Student: The target is an isochorismatase-like domain-containing protein from Actinomycetes.

Target sequence: MRAALLIVDMQEMLVPLVWRGEELAARIAALARKARENGVPVIALRQIGAPGTDFDPESPGTRVSALLGLEPVDVVVDKTATDSFYRTGLAGLLVDRAVDTVVLTGLATDYCVDATARSAQSHGLDVVLVADGHAPSSDGDPTTGLTAEQVVARHNLLLSTAIHPGGRLRVLPSAEVEFTGP

Starting minibinder sequence: GKRYPINKTAYDFAFHFRNQLLAAMEQIEELYKKGHKGNPELQELYKQADALYKIADEYLKHPRELSISPDTLLKSKHVVKKAQKAIKKYSQ

In silico complex, binder last:
Amino acid sequence: MRAALLIVDMQEMLVPLVWRGEELAARIAALARKARENGVPVIALRQIGAPGTDFDPESPGTRVSALLGLEPVDVVVDKTATDSFYRTGLAGLLVDRAVDTVVLTGLATDYCVDATARSAQSHGLDVVLVADGHAPSSDGDPTTGLTAEQVVARHNLLLSTAIHPGGRLRVLPSAEVEFTGP
Amino acid sequence: GKRYPINKTAYDFAFHFRNQLLAAMEQIEELYKKGHKGNPELQELYKQADALYKIADEYLKHPRELSISPDTLLKSKHVVKKAQKAIKKYSQ
């Protein structure tokens, strides 16, 4: 297994909005330190928008959150869609590093994380979805009646049990993720 | 006016908070029917929720012409939490 840690959209303006965003950031930061200690690439995806908007690439709010403690060796990839692979350099970066498995974390469980997980599988990558390493954009959904906990649990179950012709997806708690070499 | 590509992440946050603000307002209205219409805490929360709802709703109708600030999204989250606490308190 040759892994990379993916951190989706953990940005200064977004972390305060997400369900338990600071606790999430702390768990992801611990994973990022563990990945670096084992020579595993840490790649942060940054959602950007048009210049002059709040998602302007130059806006302080679009910066990857300082809570993650990113290091200069870590990579930041900008994206404009929910799918982290769509019209980005992510796939090429992973190929160049012979990555076959992505360890997936970030926000939001039911949007960018979901889309990125499925797209990774379609690119032939195995996925480790970190069970407690993602969170939804809200504390609950009054339309469906689901709590944030239920959204997380539902997506962990759904993604881990869905049949996909590409890469295999499995779910592990952050404490059980190991970044051992091949 | 100026036109923007839709920022799906901002749209998703605005969509969820707009819906939560509306649900909170509806629940406060039910408490009004049960004798809480004079409650100053509920009145103030309703006023705050209504103002933020209108901003989020307008953005969602015109996401290529408007943007929504992180401050507005954060205020919306805080008002929803306060309203949910108050609704629970006065529903007992």
């Amino acid at each position: 297994m040759r892994a990379a840690l993916l951190i989706v959209d953990m940005q200064e303006m977004l972390v305060p909005l997400v369900w338990r965003g600071e606790e999430l950031a702390a768990r992801i930061a611990a994973l990022a330190r563990k990945a670096r200690e084992n020579g595993v690439p840490v790649i942060a995806l940054r959602q950007i928008g048009a210049p002059g908007t709040d998602f302007d690439p130059e806006s302080p709010g679009t910066r990857v959150s300082a809570l993650l403690g990113l290091e200069p060796v870590d990579v930041v990839v900008d994206k404009t869609a929910t799918d982290s692979f769509y019209r980005t350099g992510l796939a090429g970066l992973l190929v160049d590093r012979a990555v076959d498995t992505v360890v997936l974390t970030g926000l939001a469980t039911d949007y960018c994380v979901d889309a990125t997980a499925r797209s990774a599988q379609s690119h032939g990558l195995d996925v480790v979805l970190v069970a407690d390493g993602h969170a939804p954009s809200s504390d609950g959904d009054p339309t469906t009646g689901l709590t944030a906990e239920q959204v997380v649990a539902r997506h962990n179950l759904l993604l881990s049990t869905a049949i996909h012709p590409g890469g295999r997806l499995r779910v592990l708690p952050s404490a059980e993720v190991e970044f051992t070499g091949p | 006016g100026k036109r923007y590509p839709i920022n799906k992440t901002a749209y998703d946050f605005a969509f969820h908070f707009r819906n939560q603000l509306l649900a909170a307002m509806e629940q406060i209205e039910e408490l009004y029917k049960k004798g809480h219409k004079g409650n100053p805490e509920l009145q103030e929360l309703y006023k705050q929720a209504d103002a933020l709802y209108k901003i989020a709703d307008e953005y969602l109708k015109h996401p290529r012409e408007l943007s929504i600030s992180p401050d507005t999204l954060l205020k919306s989250k805080h008002v929803v939490k306060k309203a949910q606490k108050a609704i629970k308190k006065y529903s007992q």

Tutor: Every structure and every change in binding here is a computational prediction, unconfirmed by measurement.

Student: What does Q20L do to the starting binder?

Tutor: Predicted affinity falls. Gln20, on binder helix 1, hydrogen-bonds to the backbone of the target's Gly140 and rests against Pro142. Leucine cannot make that bond, but the variant has no reliably modelled pose, so the cause is uncertain. The start remains the working design.

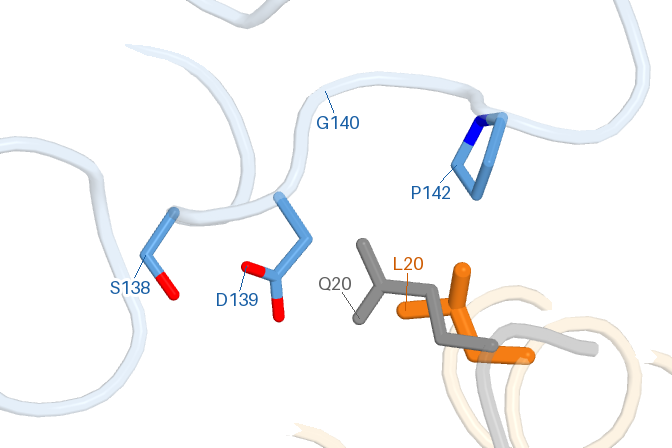
Q20L, with the old side chain in gray, the new one in orange, and target residues Ser138, Asp139, Gly140 and Pro142 in blue. Here and below, any dashes link polar atoms that lie close in one sampled model; the description keeps to bonds found in a majority of the models.

Student: And Q20F, at the same position?

Tutor: It ranks about the same and is not kept. Phenylalanine also gives up the hydrogen bond, but lies against the target's Ser138, Gly140 and Pro142. The broad ring may recover through packing what the amide supplies through bonding.

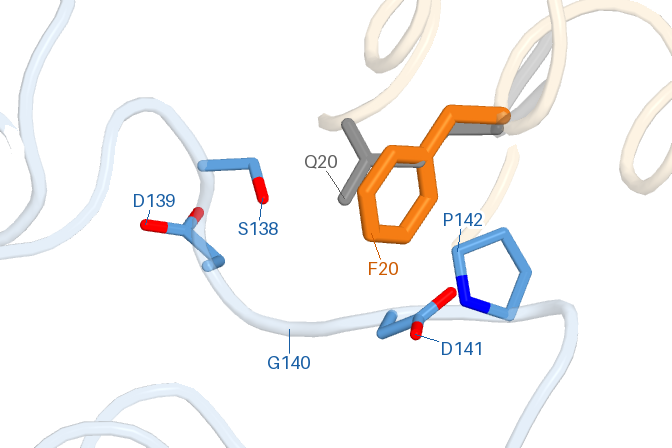
Q20F beside the target loop from Ser138 to Pro142.

Student: How does K2V/T9F/L73I fare?

Tutor: It underperforms in silico and is set aside, with no dependable pose. In the working design, Lys2 has no steady partner, Leu73 touches the target's Leu17, and Thr9 sits among the target's Leu14, Gln47 and Phe55, hydrogen-bonding to Gln47. A phenyl ring would lose that bond and might crowd the site, though the three substitutions cannot be separated.

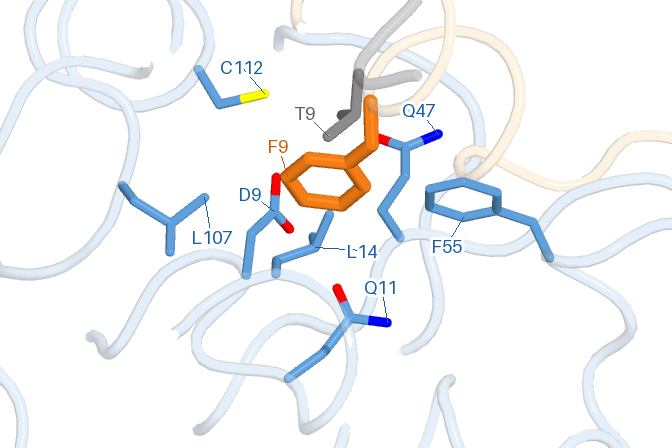
T9F, laid onto the earlier design's pose, near target residues Leu14, Gln47 and Phe55.

Student: What about K8P?

Tutor: Predicted affinity rises sharply, and this becomes the working design. The binder's Lys8 touches only Thr82 of the target, whereas proline meets Gln47, Ala81 and Thr82. Position 8 lies at the start of helix 1, where proline's rigid ring is well tolerated, so it may both steady the helix and fit the surface more closely. Elsewhere, binder Asp12 gains a hydrogen bond to target Ser137, while binder His16 loses one to target Tyr111.

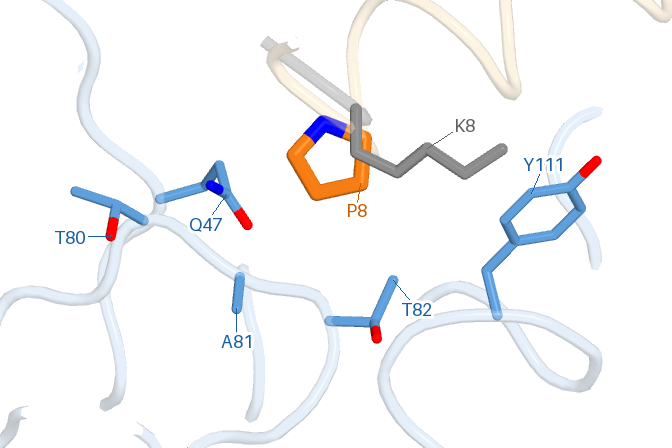
K8P with the target's Gln47, Thr80, Ala81 and Thr82.

Student: What comes of H16E/F17I/N19E?

Tutor: The ranking hardly moves, so the working design stays. The binder's Glu16 hydrogen-bonds to target Tyr111 but sits near the like charge of Asp110. Ile17 drops phenylalanine's contact with target Leu17, and Glu19 loses asparagine's bond to target Thr143. Binder Lys77 gains a salt bridge with target Asp139, so gains and losses may cancel.

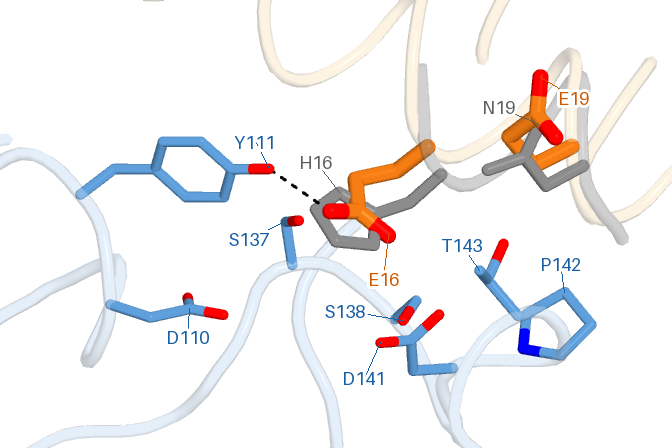
H16E/N19E near target residues Asp110, Tyr111, Pro142 and Thr143.

Student: And A10Y/D12W/F13W?

Tutor: That design ranks far lower and is dropped. All three substitutions enlarge side chains already touching the target: Ala10 against Phe55, Asp12 against Tyr111, and Phe13 in a largely hydrophobic patch formed by Leu14, Leu17, Val18, Leu107 and Ser137. Overcrowding is plausible, but there is no trustworthy pose to show it.

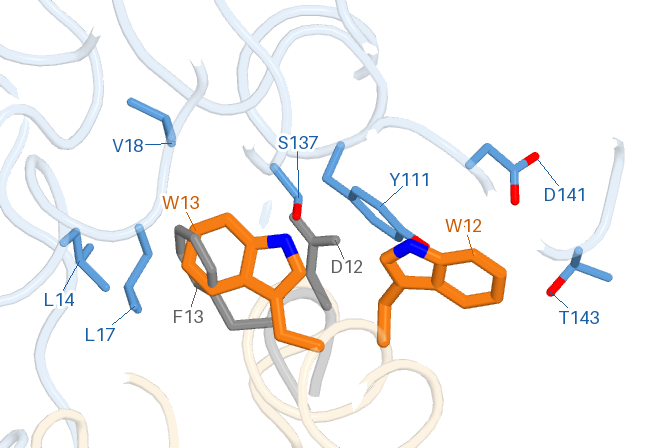
D12W/F13W with target residues Leu14, Leu17, Val18 and Tyr111.

Student: What happens with P8R?

Tutor: Predicted affinity falls steeply, so Pro8 stays. Arginine keeps only the contact with the target's Thr82, giving up Gln47 and Ala81, and binder Tyr4 loses touch with target Thr53. This echoes lysine, suggesting that a long, flexible, positive side chain suits this spot less than a compact ring.

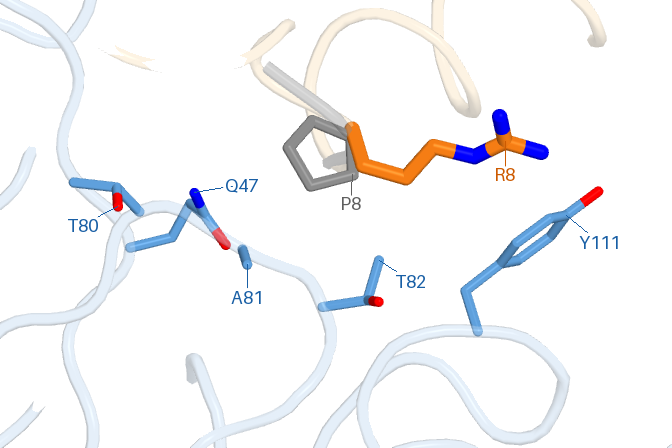
P8R beside target residues Gln47, Ala81 and Thr82.

Student: How does Q20F do with Pro8 in place?

Tutor: It again ranks about level, and Gln20 is retained. The ring trades the bond to the target's Gly140 backbone for packing along the same loop, and binder Phe17 picks up a contact with target Ser138. Extra contacts need not improve a design.

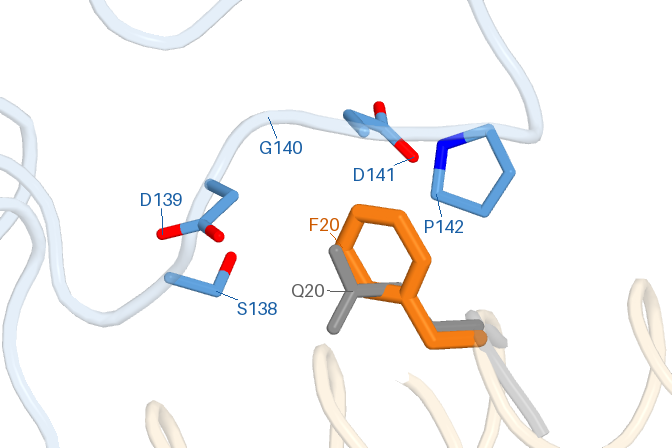
Q20F with target residues Ser138, Gly140 and Pro142.

Student: What is the result of Y4V/F13N/I68Y?

Tutor: It underperforms heavily in silico, has no convincing pose, and is discarded. In the working design, Tyr4 lies against the target's Ala50 and Thr53, while Ile68 only grazes Asp54. Putting a small polar asparagine where the binder's Phe13 covers the hydrophobic patch is a likely cost, although either loop substitution could contribute.

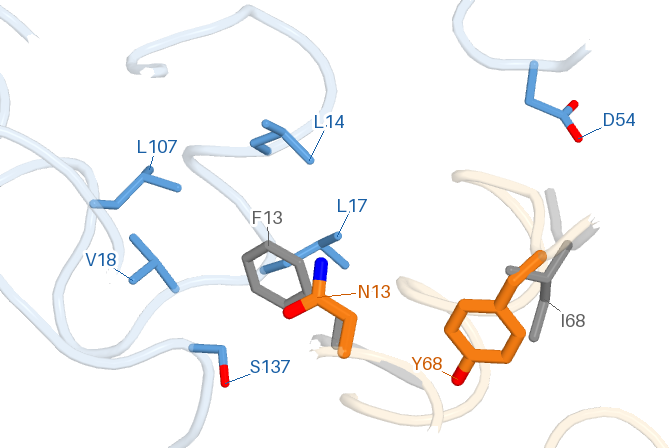
F13N/I68Y, laid onto the earlier design's pose, with target residues Leu14, Leu17, Val18, Asp54 and Leu107.

Student: And L74D?

Tutor: It ranks lower, so leucine stays. Leu74, on binder helix 3, sits against the target's Leu17, which aspartate scarcely reaches. Binder Lys77 also loses a hydrogen bond to that residue's backbone. A short, charged side chain is probably a poor partner for this nonpolar surface.

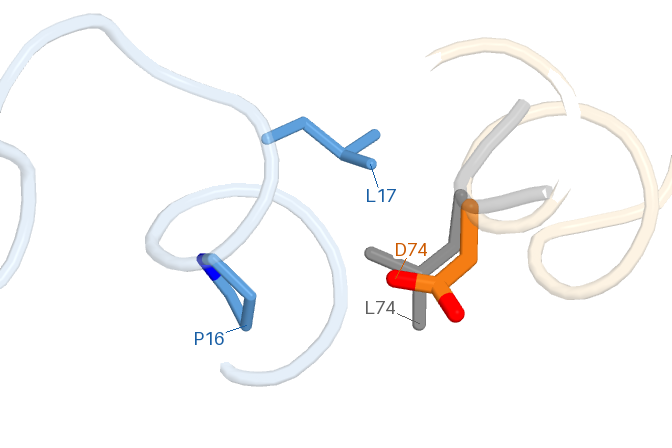
L74D next to the target's Pro16 and Leu17.

Student: Where does P8Q/Q20V/S67Y rank?

Tutor: Far lower, and it is not carried forward. Gln8 touches the target's Ala81 and Thr82 but not Gln47. Val20 keeps target Pro142 without the bond to Gly140, and Tyr67 reaches target Thr53 where serine has no steady contact. Losing proline fits the P8R result, but its share of this drop is not isolated.

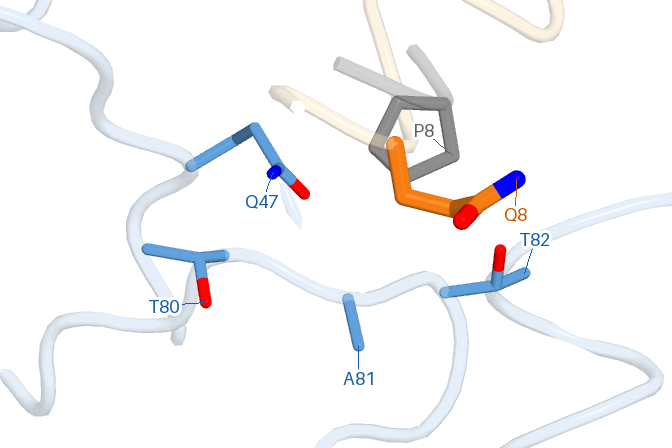
P8Q among target residues Gln47, Thr80, Ala81 and Thr82.

Student: What does H16T change?

Tutor: Predicted affinity is essentially unchanged, and His16 is retained. Threonine preserves the hydrogen bond to the target's Ser137 but lacks histidine's packing against Tyr111 and Asp141. Binder Gln20 gains a bond to target Ser138. The histidine ring appears dispensable here.

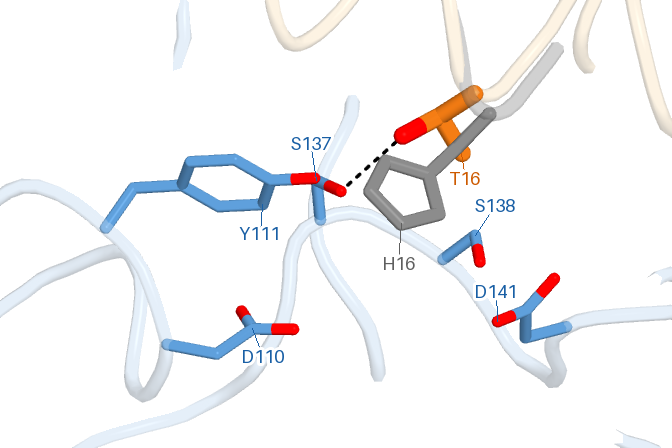
H16T near target residues Tyr111, Ser137, Ser138 and Asp141.

Student: How about N7L/D12I/S69H?

Tutor: This design underperforms in silico and is left behind. Leu7 adds the target's Gly49 to an existing contact with Phe55, and His69 meets target Asp54 more fully than serine does. Ile12 stays against target Tyr111 but loses the bond to Ser137. Hydrogen bonds from binder Thr9 to target Asp9 and from binder Lys77 to the target's Leu17 backbone also disappear. The contacts single out no one substitution.

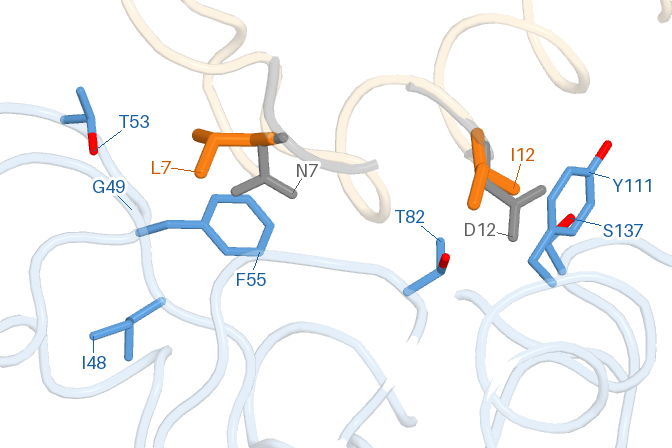
N7L/D12I with target residues Gly49, Phe55, Tyr111 and Ser137.

Student: And I68M?

Tutor: It makes no clear difference to the ranking and is not adopted. Both side chains merely brush the target's Asp54 from a binder loop, so the swap probably has little to act on.

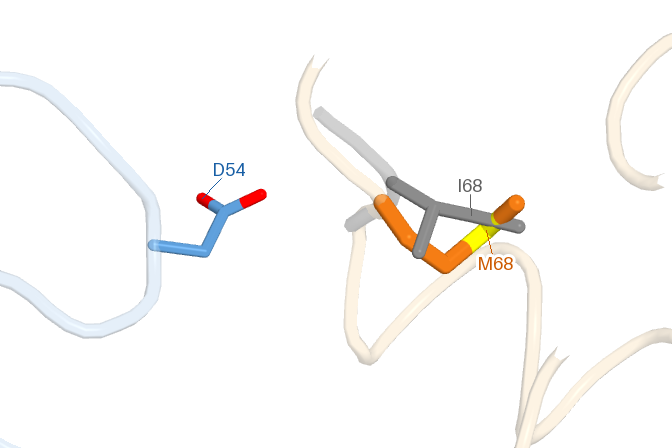
I68M beside the target's Asp54.

Student: What follows from D12S?

Tutor: Predicted affinity rises, giving a new working design. The binder's Asp12 lies near the target's Asp110, and serine removes that pairing of negative charges while still touching Tyr111. The bond to target Ser137 goes, but binder His16 now bonds to target Tyr111 and Asp141, and binder Asn19 to Asp141 too. Relief of repulsion is a reasonable explanation, provided other changes outweigh it in the earlier combinations that remove Asp12.

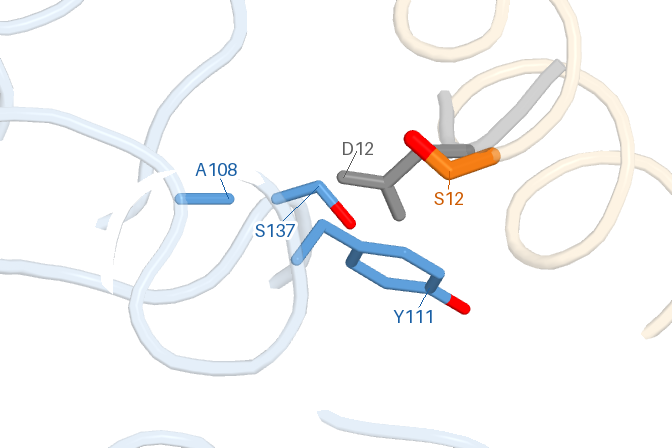
D12S with target residues Ala108, Tyr111 and Ser137.

Student: How does F15G/A23G/K77E compare?

Tutor: It ranks far lower, with no reliable placement on the target, and is rejected. The binder's Lys77 lies against target Leu17 and donates a hydrogen bond to the Pro16 backbone, which glutamate cannot do. Ala23 touches target Pro142, Phe15 just skims target Asp141, and glycines at both could loosen helix 1. Any of these might matter.

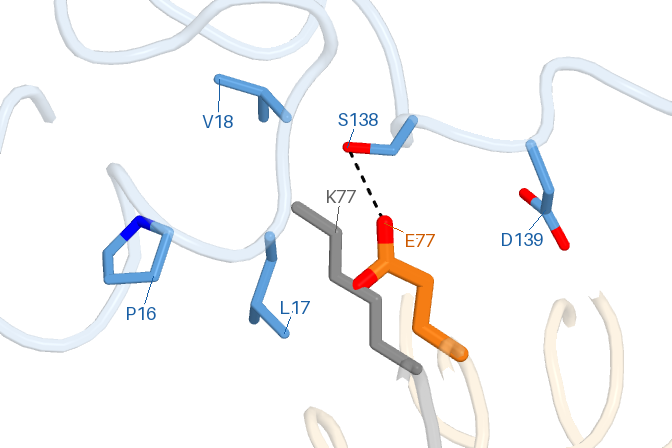
K77E near target residues Pro16, Leu17, Val18 and Asp139.

Student: What about S12I?

Tutor: Predicted affinity holds about steady, and Ser12 stays. Isoleucine likewise rests against the target's Tyr111. The binder's bonds to target Asp141 vanish, while packing appears against Leu17 and Pro142. Such different side chains ranking alike suggests that losing the charge matters more than serine's hydroxyl, and that Ile12 is an unlikely culprit in N7L/D12I/S69H.

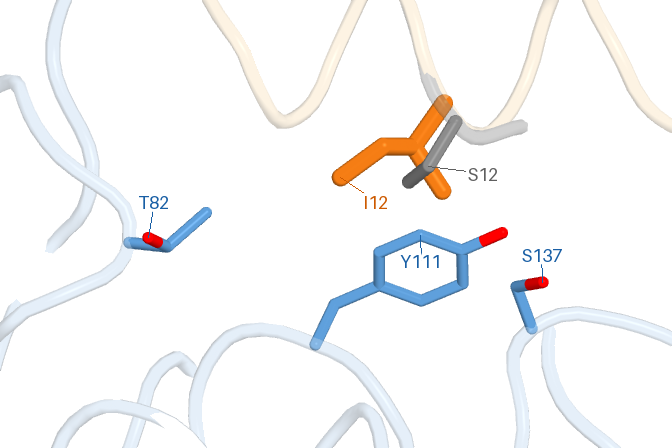
S12I beside target residues Thr82, Tyr111 and Ser137.

Student: And S12N/F17A/P70S?

Tutor: It outperforms the working design in silico and replaces it. Ser70, at the start of binder helix 3, keeps proline's contact with target Met13 and hydrogen-bonds to Asp54 through both side chain and backbone; proline has neither a hydroxyl nor a backbone NH to offer. Asn12 stays against target Tyr111, and Ala17 gives up only glancing contacts with target Leu17 and Ser137. The bonds to target Asp141 are lost. Those to Asp54 could explain the gain, but P70S is never tested alone.

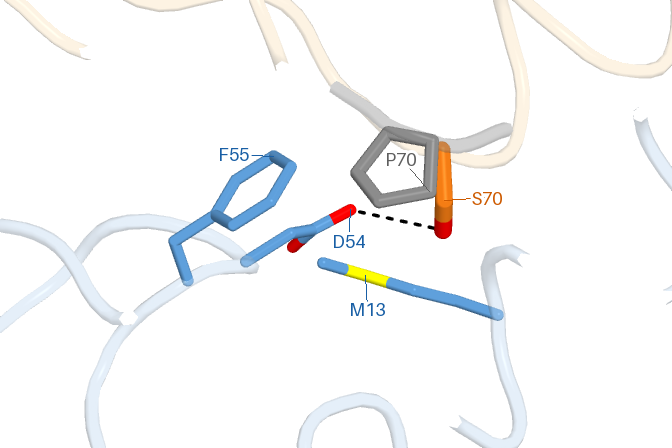
P70S with target residues Met13, Asp54 and Phe55.

Student: Which design ranks highest overall?

Tutor: That one. It carries K8P/D12N/F17A/P70S relative to the start, ranks far higher than the start, and has a confidently predicted interface.

Final sequence: GKRYPINPTAYNFAFHARNQLLAAMEQIEELYKKGHKGNPELQELYKQADALYKIADEYLKHPRELSISSDTLLKSKHVVKKAQKAIKKYSQ

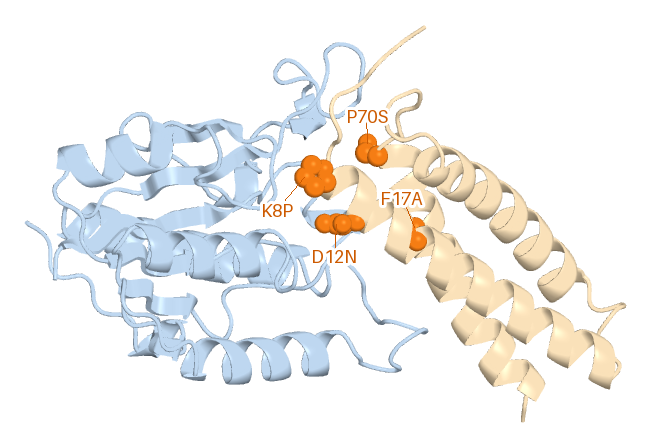
The whole final complex, with the target pale blue, the binder pale orange, and side chains that differ from the start as orange spheres.

Student: So what does this target want from a binder?

Tutor: Along binder helix 1, the predictions most clearly favor proline at 8, against the target's Thr80 to Thr82, and an uncharged residue at 12, beside the target's Tyr111 and Asp110. The best design also keeps Thr9 bonded to target Gln47, a small Ala10 against target Phe55, and Phe13 on the hydrophobic patch, though those three are only ever changed in combinations. Position 16 accepts other polar side chains, and position 20 accepts glutamine or phenylalanine but fares worse with leucine.

On helix 3, they favor leucine at 74 against target Leu17. Less directly, they support a hydrogen-bond donor at 70 for target Asp54 and lysine at 77 for the target backbone from Pro16 to Val18. Binder Lys81 pairs with target Asp139 but is never varied. The predictions argue against long, flexible side chains at 8 and negative charge at 12 or 74, and, more tentatively, against glutamate at 77, bulky rings at 9 or 10, and replacing Phe13.